The target is a 2Fe-2S ferredoxin-type domain-containing protein from Bdellovibrionales.

Target sequence: MPKIKFSKANREDLEVENGETLMQALTSRGVPVASSCSGKLVCAKCYVQVTDGSYNLSMPDQEERDFMEVKGIDKNCRMACACKVEGDITIDTPYW

Starting antibody Fv, with heavy (H:) and light (L:) chains each numbered sequentially: VH: EVQLVESGGGVVQPGGSLRLSCAASGFTLSDYGMSWIRQAPGKGLEWVSGIKSGSGSTYYRDSVKGRFTISRDNSRKTLYLQMNSLRAEDTAVYYCARGAEAGGDHDGLAYWGQGTTVTVSS VL: DIVMTQTPLSLPVTPGEPASISCRSNQDSQDYRTFFWVEWYLQKPGQSPRLLIYKIPKRYSGVPDRFSGSGAGTDFTLRISRVEAEDVGVYYCMQVSPDSRTFGQGTKVDIK

A model of the two together, with the target as the first chain:
Amino acid sequence: MPKIKFSKANREDLEVENGETLMQALTSRGVPVASSCSGKLVCAKCYVQVTDGSYNLSMPDQEERDFMEVKGIDKNCRMACACKVEGDITIDTPYW
Amino acid sequence: EVQLVESGGGVVQPGGSLRLSCAASGFTLSDYGMSWIRQAPGKGLEWVSGIKSGSGSTYYRDSVKGRFTISRDNSRKTLYLQMNSLRAEDTAVYYCARGAEAGGDHDGLAYWGQGTTVTVSS
Amino acid sequence: DIVMTQTPLSLPVTPGEPASISCRSNQDSQDYRTFFWVEWYLQKPGQSPRLLIYKIPKRYSGVPDRFSGSGAGTDFTLRISRVEAEDVGVYYCMQVSPDSRTFGQGTKVDIK
Repeated sequence: MPKIKFSKANREDLEVENGETLMQALTSRGVPVASSCSGKLVCAKCYVQVTDGSYNLSMPDQEERDFMEVKGIDKNCRMACACKVEGDITIDTPYW
Repeated sequence: EVQLVESGGGVVQPGGSLRLSCAASGFTLSDYGMSWIRQAPGKGLEWVSGIKSGSGSTYYRDSVKGRFTISRDNSRKTLYLQMNSLRAEDTAVYYCARGAEAGGDHDGLAYWGQGTTVTVSS
Repeated sequence: DIVMTQTPLSLPVTPGEPASISCRSNQDSQDYRTFFWVEWYLQKPGQSPRLLIYKIPKRYSGVPDRFSGSGAGTDFTLRISRVEAEDVGVYYCMQVSPDSRTFGQGTKVDIK
């Protein structure tokens, strides 16, 4: 099962299902993810920095890439609502 | 048990057309991403075109876009490359290849055929 | 357009010794605007290519553990920890982006 690790937060590793969106994997396990659009790729609040294992997230589609570019999201980030977890990753946000 | 066999290569004049076939066995064709890769005599590998699993979205290298069409026929278990407006630089051995995992459209090309030769000369 | 540049282009090796091949891109693999994965292939003389590494650092099933891939950003490496005689051939890196794939020029590995 894929594991999500937290680079800055003092949180235990999560074991998640392959193919869940990153937002689903986090929120269903009680980890807060900022959002005001309920994961509809509108509000740009659910971005996370991927510090390790970016190859274990689904390939970003054109919609995610265009959205992040328009919103000025830093490189090395993914929108949690738009990417799926396919293996082990280490992530960070400012509020963990 | 997974096999890929290319056919349809030959000698053709510039401006001509050929259709390559890749007969697939041992798996369900639409479950996997598929690609065509070519290698000119004495040269390196060059990716030509791909078709994604499921939906069958297609994509191409720029130099063949508009001239080549990748397609598949799931009932005949065959992948095709229709090559039109052929040029001398299209001369190569053409391989078909299958992705490593079902549903993974950007996985490694794990299975390859033996290749079929296309020669474009006047 | 993502360009993959391999060095060296020719690599004589001694069996039992380590070897490394570099692949560099003109684009950042971790930037979502130019996102790509890297794969490594071996083409032995007279054969079709064989997948070694995909989604660096994943090793494909049946590939010996002496092969490893590493790298991020623009710089990627294939390492063979102990070269064997059967490892001769041309090694290619390849970028995999959402809508394209691009091979490097190849590195010819010969036993010396």

All structures and binding outcomes here are computed predictions, and none comes from an experiment.

Trial 1 changes L:arginine 33 to lysine, L:phenylalanine 35 to tryptophan and L:tryptophan 37 to arginine, for a predicted gain over the starting design. L:Lys33 rests against target Glu69, as the arginine did. L:Trp35 keeps the packing on target Met59 and Pro60, reaches Tyr55 and hydrogen-bonds to the Ser54 backbone. L:Arg37 gives up Met59 but adds a salt bridge with Glu86 and a hydrogen bond to the Tyr55 backbone. These polar contacts may outweigh a lost salt bridge between L:Asp28 and target Lys75, although no substitution can be credited alone. The variant becomes the reference, the design to build on and compare against.

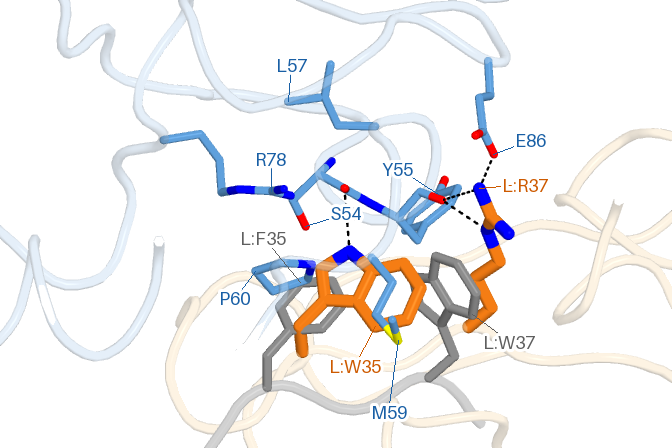
L:Phenylalanine 35 to tryptophan and L:tryptophan 37 to arginine, with old side chains gray, new ones orange and target residues, including Ser54, Tyr55 and Glu86, blue. The close-ups each come from a single predicted structure, whose polar contacts are dashed; the text goes by what most predictions agree on, which may be fewer bonds.

Trial 2 combines L:lysine 33 to arginine, L:tryptophan 35 to leucine and L:proline 98 to glycine. The predicted loss is large, and no reliable complex is modelled. Leucine cannot make tryptophan's side-chain hydrogen bond, while glycine removes the ring that lay against target Met59 and Arg65 and probably loosens CDR-L3. Their separate effects are unresolved, and the reference stands.

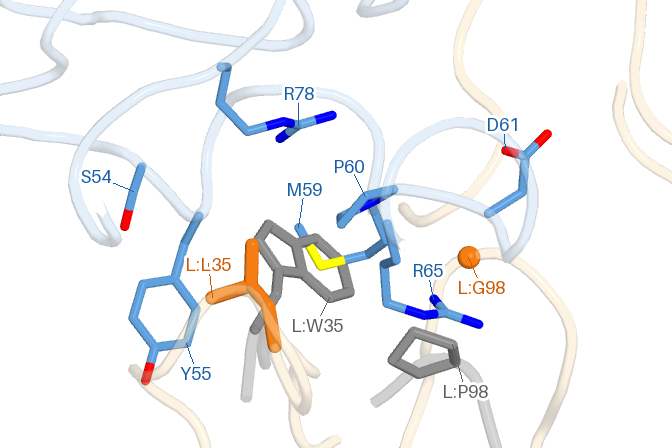
L:Tryptophan 35 to leucine and L:proline 98 to glycine, with target Ser54, Met59, Pro60 and Arg65.

In trial 3, L:phenylalanine 36 to proline brings a large predicted loss and leaves the binding mode uncertain. The phenylalanine only grazes target Tyr55, so lost contact explains little. Proline may instead distort CDR-L1 between L:Trp35 and L:Arg37. The substitution is dropped.

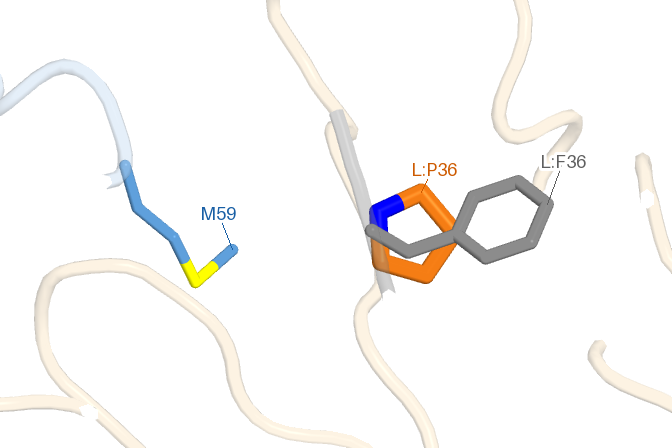
L:Phenylalanine 36 to proline, with target Met59.

Trial 4 takes L:tyrosine 32 to glutamate, again a large predicted loss without a dependable pose. In the reference, this tyrosine lies against target Arg65, Met68 and Lys75 and hydrogen-bonds to the backbone of Glu69 and Ile73. Glutamate lacks both the ring and the hydroxyl donor, and its charge probably suits those backbone carbonyls poorly. Tyrosine stays.

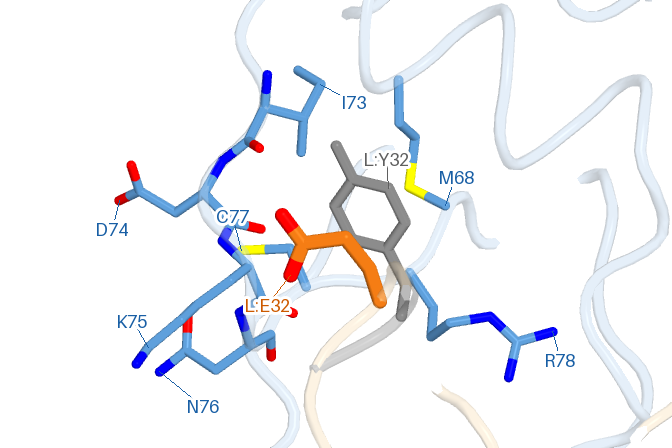
L:Tyrosine 32 to glutamate, laid onto the earlier design's pose, with target Met68, Ile73 and Lys75.

Trial 5 substitutes H:lysine 52 to tyrosine and yields a predicted gain. The lysine in CDR-H2 has no persistent target contact, and the tyrosine only brushes Met59. Elsewhere, L:Trp35 moves its hydrogen bond from the target's Ser54 backbone to that of Leu57, and the L:Ile56 backbone bonds to Asn56, while the bridge from L:Lys55 to Glu86 and the bond from L:Tyr32 to Ile73 disappear. These mixed changes do not clearly explain the result. The variant is the new reference.

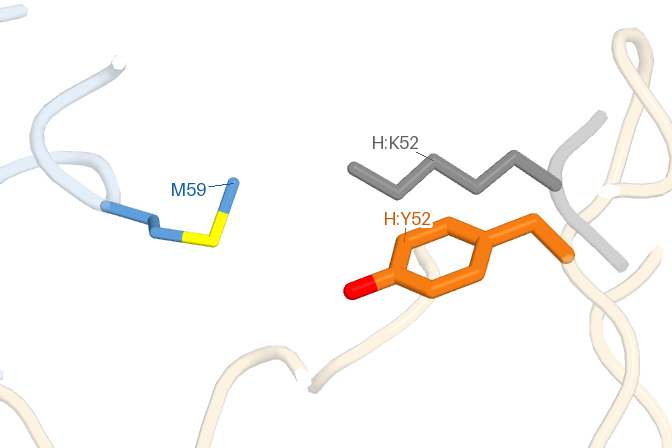
H:Lysine 52 to tyrosine, with target Met59.

Trial 6 joins L:aspartate 31 to threonine, L:lysine 33 to phenylalanine and L:proline 98 to tryptophan. A large predicted loss follows, with no convincing placement on the target. Threonine removes a negative charge beside target Lys75, phenylalanine puts a hydrophobic ring near Glu69 and Lys75, and tryptophan adds bulk at Met59. Any of these could contribute, and none is kept.

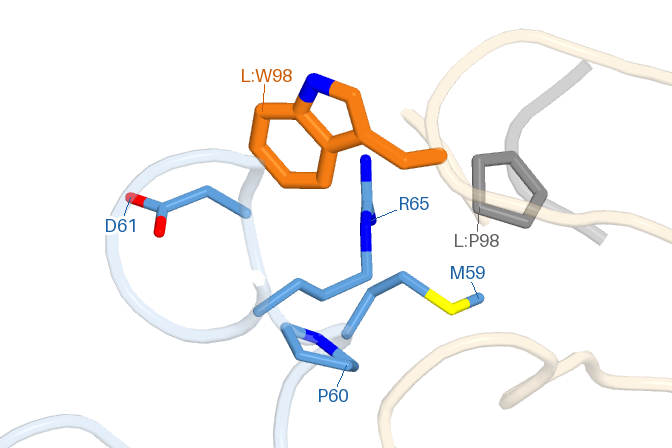
L:Proline 98 to tryptophan, with target Met59, Pro60, Asp61 and Arg65.

For trial 7, L:aspartate 31 to tryptophan, L:tryptophan 35 to valine and L:arginine 37 to tryptophan together give a large predicted loss. No trustworthy pose emerges. The variant gives up the acid near target Lys75, the large ring over Ser58, Met59 and Pro60, and the charge that pairs with Glu86. The damage cannot be apportioned, and the reference is unchanged.

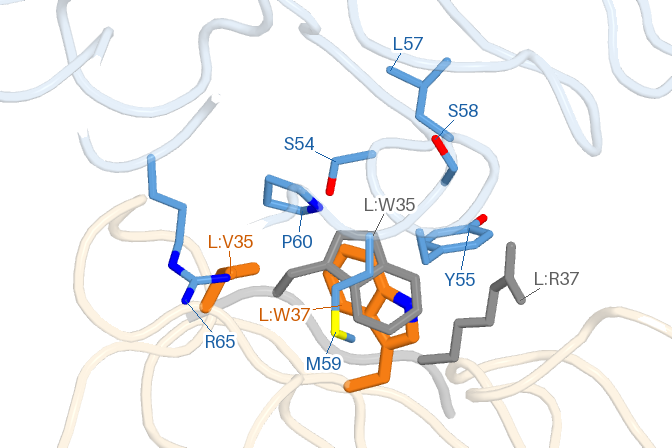
L:Tryptophan 35 to valine and L:arginine 37 to tryptophan, with target Tyr55, Leu57, Met59 and Pro60.

Trial 8, L:tyrosine 32 to isoleucine, results in a large predicted loss. Isoleucine still touches target Arg65 and Met68, adds Pro60 and Arg78, and keeps the main-chain hydrogen bond with Lys75. It cannot donate tyrosine's hydrogen bond to the Glu69 backbone, and neighbouring bonds rearrange. Together with the glutamate result, this suggests that the site needs a long aromatic side chain with a donor at its tip. Tyrosine is retained.

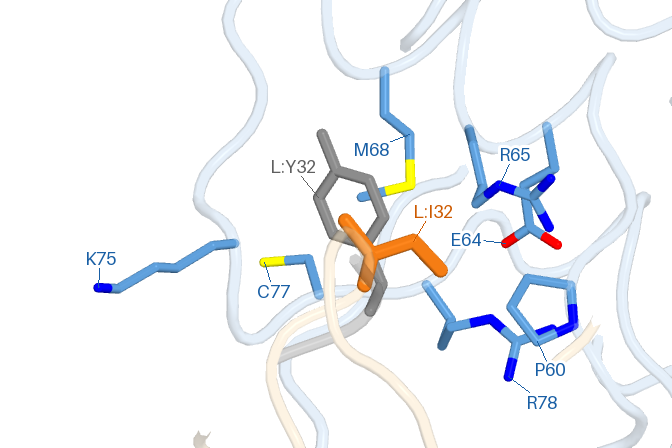
L:Tyrosine 32 to isoleucine, with target Pro60, Arg65, Met68, Lys75 and Arg78.

Trial 9 pairs H:aspartate 31 to serine with L:proline 57 to phenylalanine, producing a predicted gain. Neither residue at H:31 engages the target consistently. In CDR-L2, the proline only skims target Asp88, whereas phenylalanine packs against Tyr55. L:Tyr32 also gains hydrogen bonds to the Met68 and Ile73 backbone, though bonds to target Ser54, Asn56 and Leu57 are lost. The new aromatic contact is a plausible cause, but it is not tested alone. Both substitutions enter the reference.

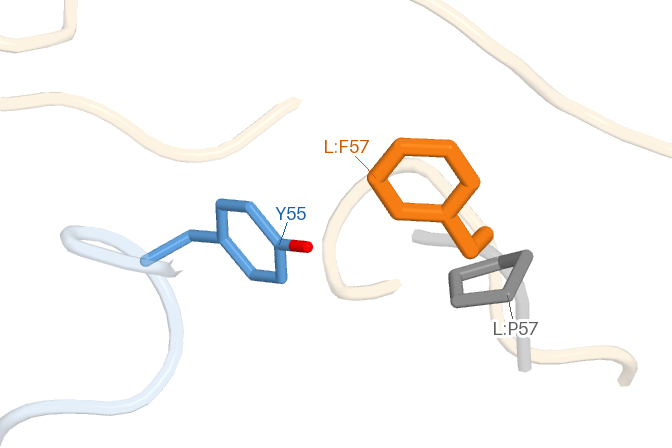
L:Proline 57 to phenylalanine beside target Tyr55, with the old binder laid onto the new pose.

Trial 10 changes L:proline 98 to tyrosine, and the outcome is a predicted gain. Proline touches target Met59 and Arg65, while tyrosine lies along Met59, Pro60 and Asp61. Its flat ring probably covers the nonpolar methionine and proline better, with a hydroxyl that tolerates the polar surroundings. It is carried into the reference.

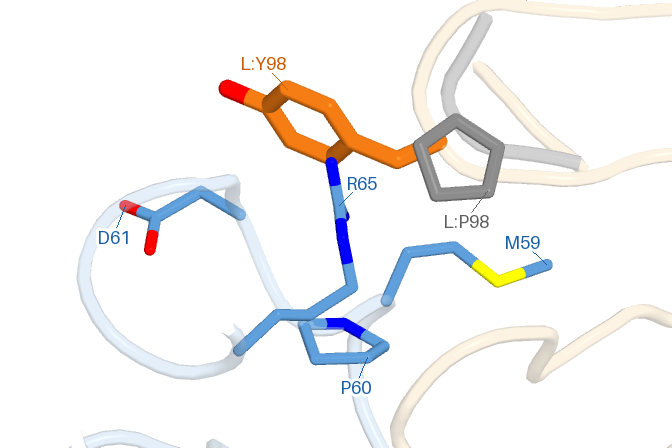
L:Proline 98 to tyrosine, with target Met59, Pro60, Asp61 and Arg65.

In trial 11, L:tryptophan 35 to leucine leaves predicted binding about level. Tryptophan here contacts target Val50, Ser54, Pro60 and Arg78 and bonds to the Ser54 backbone, whereas leucine touches only Met59 and Pro60. Nonpolar cover of this loop appears sufficient, and the hydrogen bond dispensable. Leucine alone is therefore a less likely cause of the loss in trial 2, although the background differs. The reference keeps tryptophan.

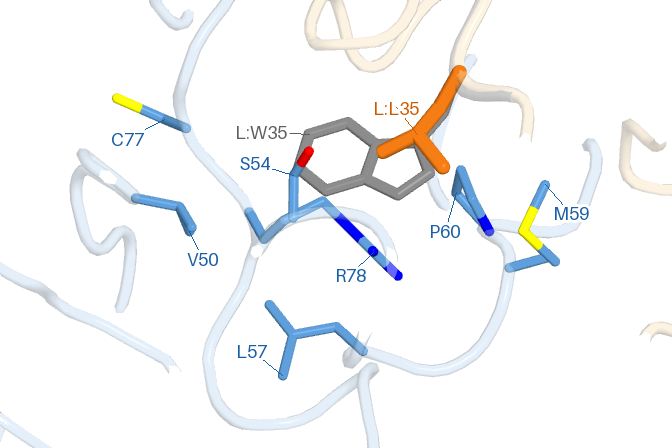
L:Tryptophan 35 to leucine, with target Val50, Ser54, Met59, Pro60 and Arg78.

Trial 12, L:phenylalanine 57 to histidine, makes no appreciable predicted difference. Histidine preserves the packing against target Tyr55 and adds a hydrogen bond to it. Either ring seems adequate, perhaps because the new bond only offsets a smaller, more polar surface. Phenylalanine remains.

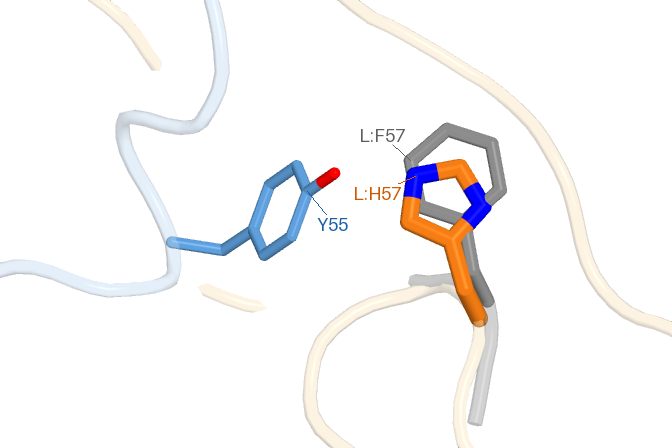
L:Phenylalanine 57 to histidine, with target Tyr55.

Trial 13 combines L:tryptophan 35 to tyrosine with L:tyrosine 98 to proline, at a predicted loss. L:Tyr35 packs against target Ser54, Met59 and Pro60 and bonds to the backbone of Ser54 and Tyr55. L:Pro98 returns to Met59 and Arg65, leaving Pro60 and Asp61. Because this reverses the gain of trial 10, position 98 is the likelier cause, though L:Tyr35 is not tested alone. Neither is adopted.

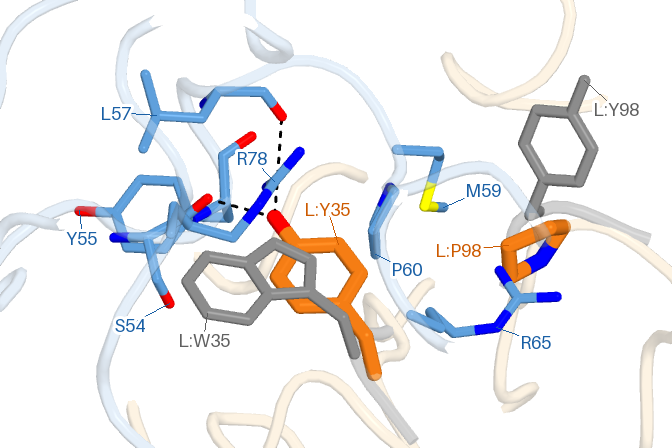
L:Tryptophan 35 to tyrosine and L:tyrosine 98 to proline, with target Ser54, Tyr55, Met59, Pro60 and Arg65.

Trial 14 introduces L:tyrosine 32 to glutamate, L:isoleucine 56 to threonine and L:tyrosine 98 to tryptophan. The result is a large predicted loss, with no well-defined complex. The replaced residues contacted the target around Met68, Tyr55 and Pro60, respectively. L:Glu32 was enough for a similar outcome in trial 4, so little can be inferred about the other two substitutions. The reference holds.

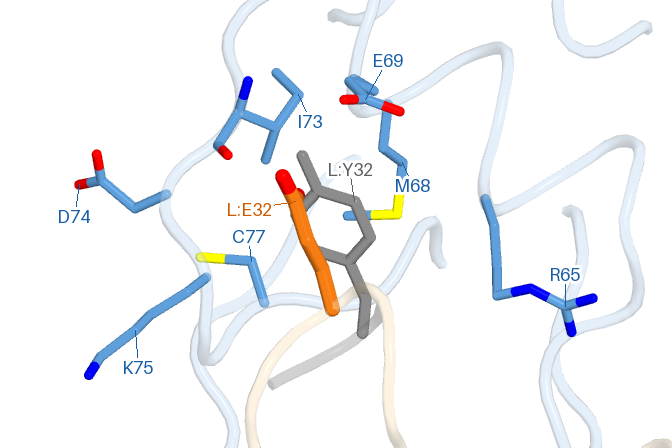
L:Tyrosine 32 to glutamate, laid onto the earlier design's pose, with target Met68, Glu69, Ile73 and Lys75.

In trial 15, L:tyrosine 98 to leucine incurs a predicted loss. Leucine keeps target Met59 and Asp61 and reaches Gln62 and Arg65, and the L:Lys33 backbone gains a hydrogen bond to Arg65. Like proline, however, leucine misses Pro60, which suggests that tyrosine's contact there matters more than these additions. Tyrosine is kept.

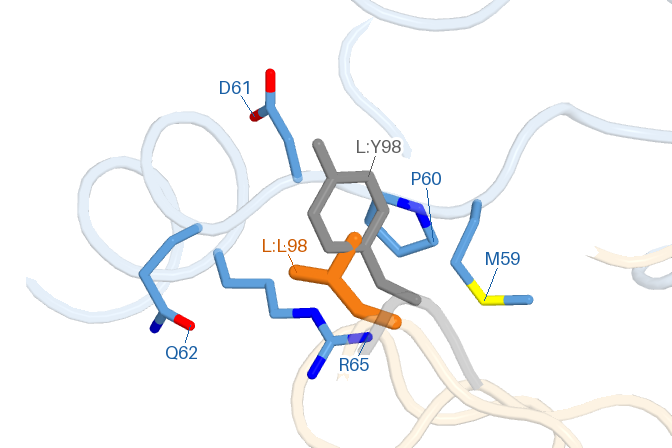
L:Tyrosine 98 to leucine, with target Met59, Pro60, Asp61, Gln62 and Arg65.

Trial 16 takes L:serine 97 to tryptophan, for a large predicted loss and no credible pose. The serine makes only glancing contact with target Met59. A bulky ring may crowd that residue or displace the adjacent L:Tyr98. The substitution is discarded.

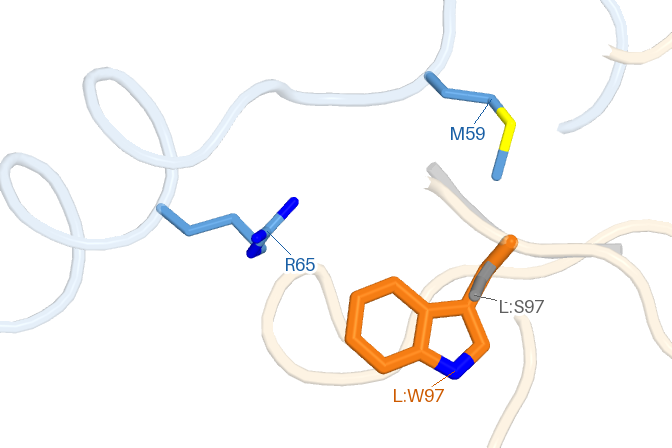
L:Serine 97 to tryptophan, with target Met59 and Arg65.

Trial 17 couples L:aspartate 31 to lysine with L:phenylalanine 57 to tyrosine and shows a large predicted loss. The positions still contact target Lys75 and Tyr55, respectively, but L:Tyr32 loses its hydrogen bonds to the backbone of Met68, Ile73 and Lys75. Repulsion between L:Lys31 and Lys75 may unseat the loop. This seems likelier than harm from L:Tyr57, since that position accepts histidine, but the two are not separated. Neither is kept.

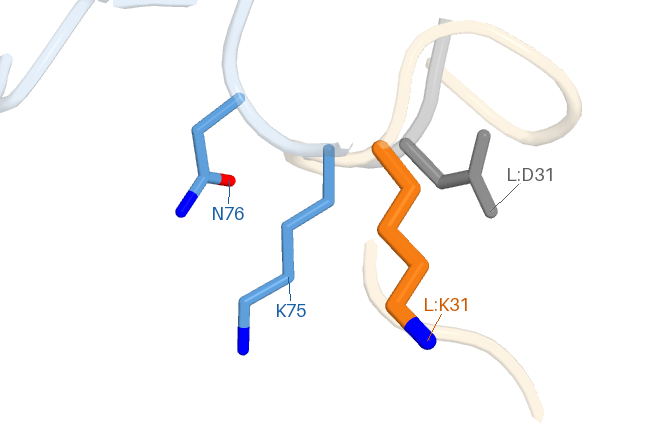
L:Aspartate 31 to lysine, with target Lys75 and Asn76.

The best design overall is the reference from trial 10, a large predicted gain over the start with a confidently modelled interface. It carries H:Ser31, H:Tyr52, L:Lys33, L:Trp35, L:Arg37, L:Phe57 and L:Tyr98.

Final sequence: VH: EVQLVESGGGVVQPGGSLRLSCAASGFTLSSYGMSWIRQAPGKGLEWVSGIYSGSGSTYYRDSVKGRFTISRDNSRKTLYLQMNSLRAEDTAVYYCARGAEAGGDHDGLAYWGQGTTVTVSS VL: DIVMTQTPLSLPVTPGEPASISCRSNQDSQDYKTWFRVEWYLQKPGQSPRLLIYKIFKRYSGVPDRFSGSGAGTDFTLRISRVEAEDVGVYYCMQVSYDSRTFGQGTKVDIK

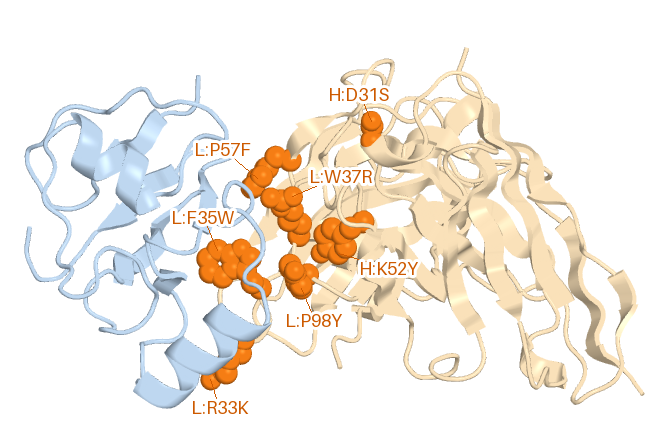
The whole final complex, with the target pale blue, the binder pale orange and side chains that differ from the start as orange spheres.

The predictions favor an interface carried mainly by the light chain. Target Arg65, Met68, Glu69 and Ile73 through Lys75 call for tyrosine at L:32, supplying both packing and hydrogen bonds to the backbone. Nearby, acidic L:Asp28 and L:Asp31 complement Lys75. The target loop around Met59 and Pro60 favors tyrosine at L:98 over proline or leucine, with tryptophan or leucine at L:35. Target Tyr55 suits a ring at L:57, either phenylalanine or histidine, and L:Arg37 links the Tyr55 and Leu57 backbone with Glu86, though its contribution is never isolated. On the heavy chain, tyrosine is preferred to lysine at H:52 despite little direct contact.

The predictions disfavor glutamate or isoleucine at L:32, proline at L:36 and tryptophan at L:97. Replacing L:Asp31, especially with a positive charge, and placing glycine or tryptophan at L:98 also look risky, although that evidence comes only from combined substitutions.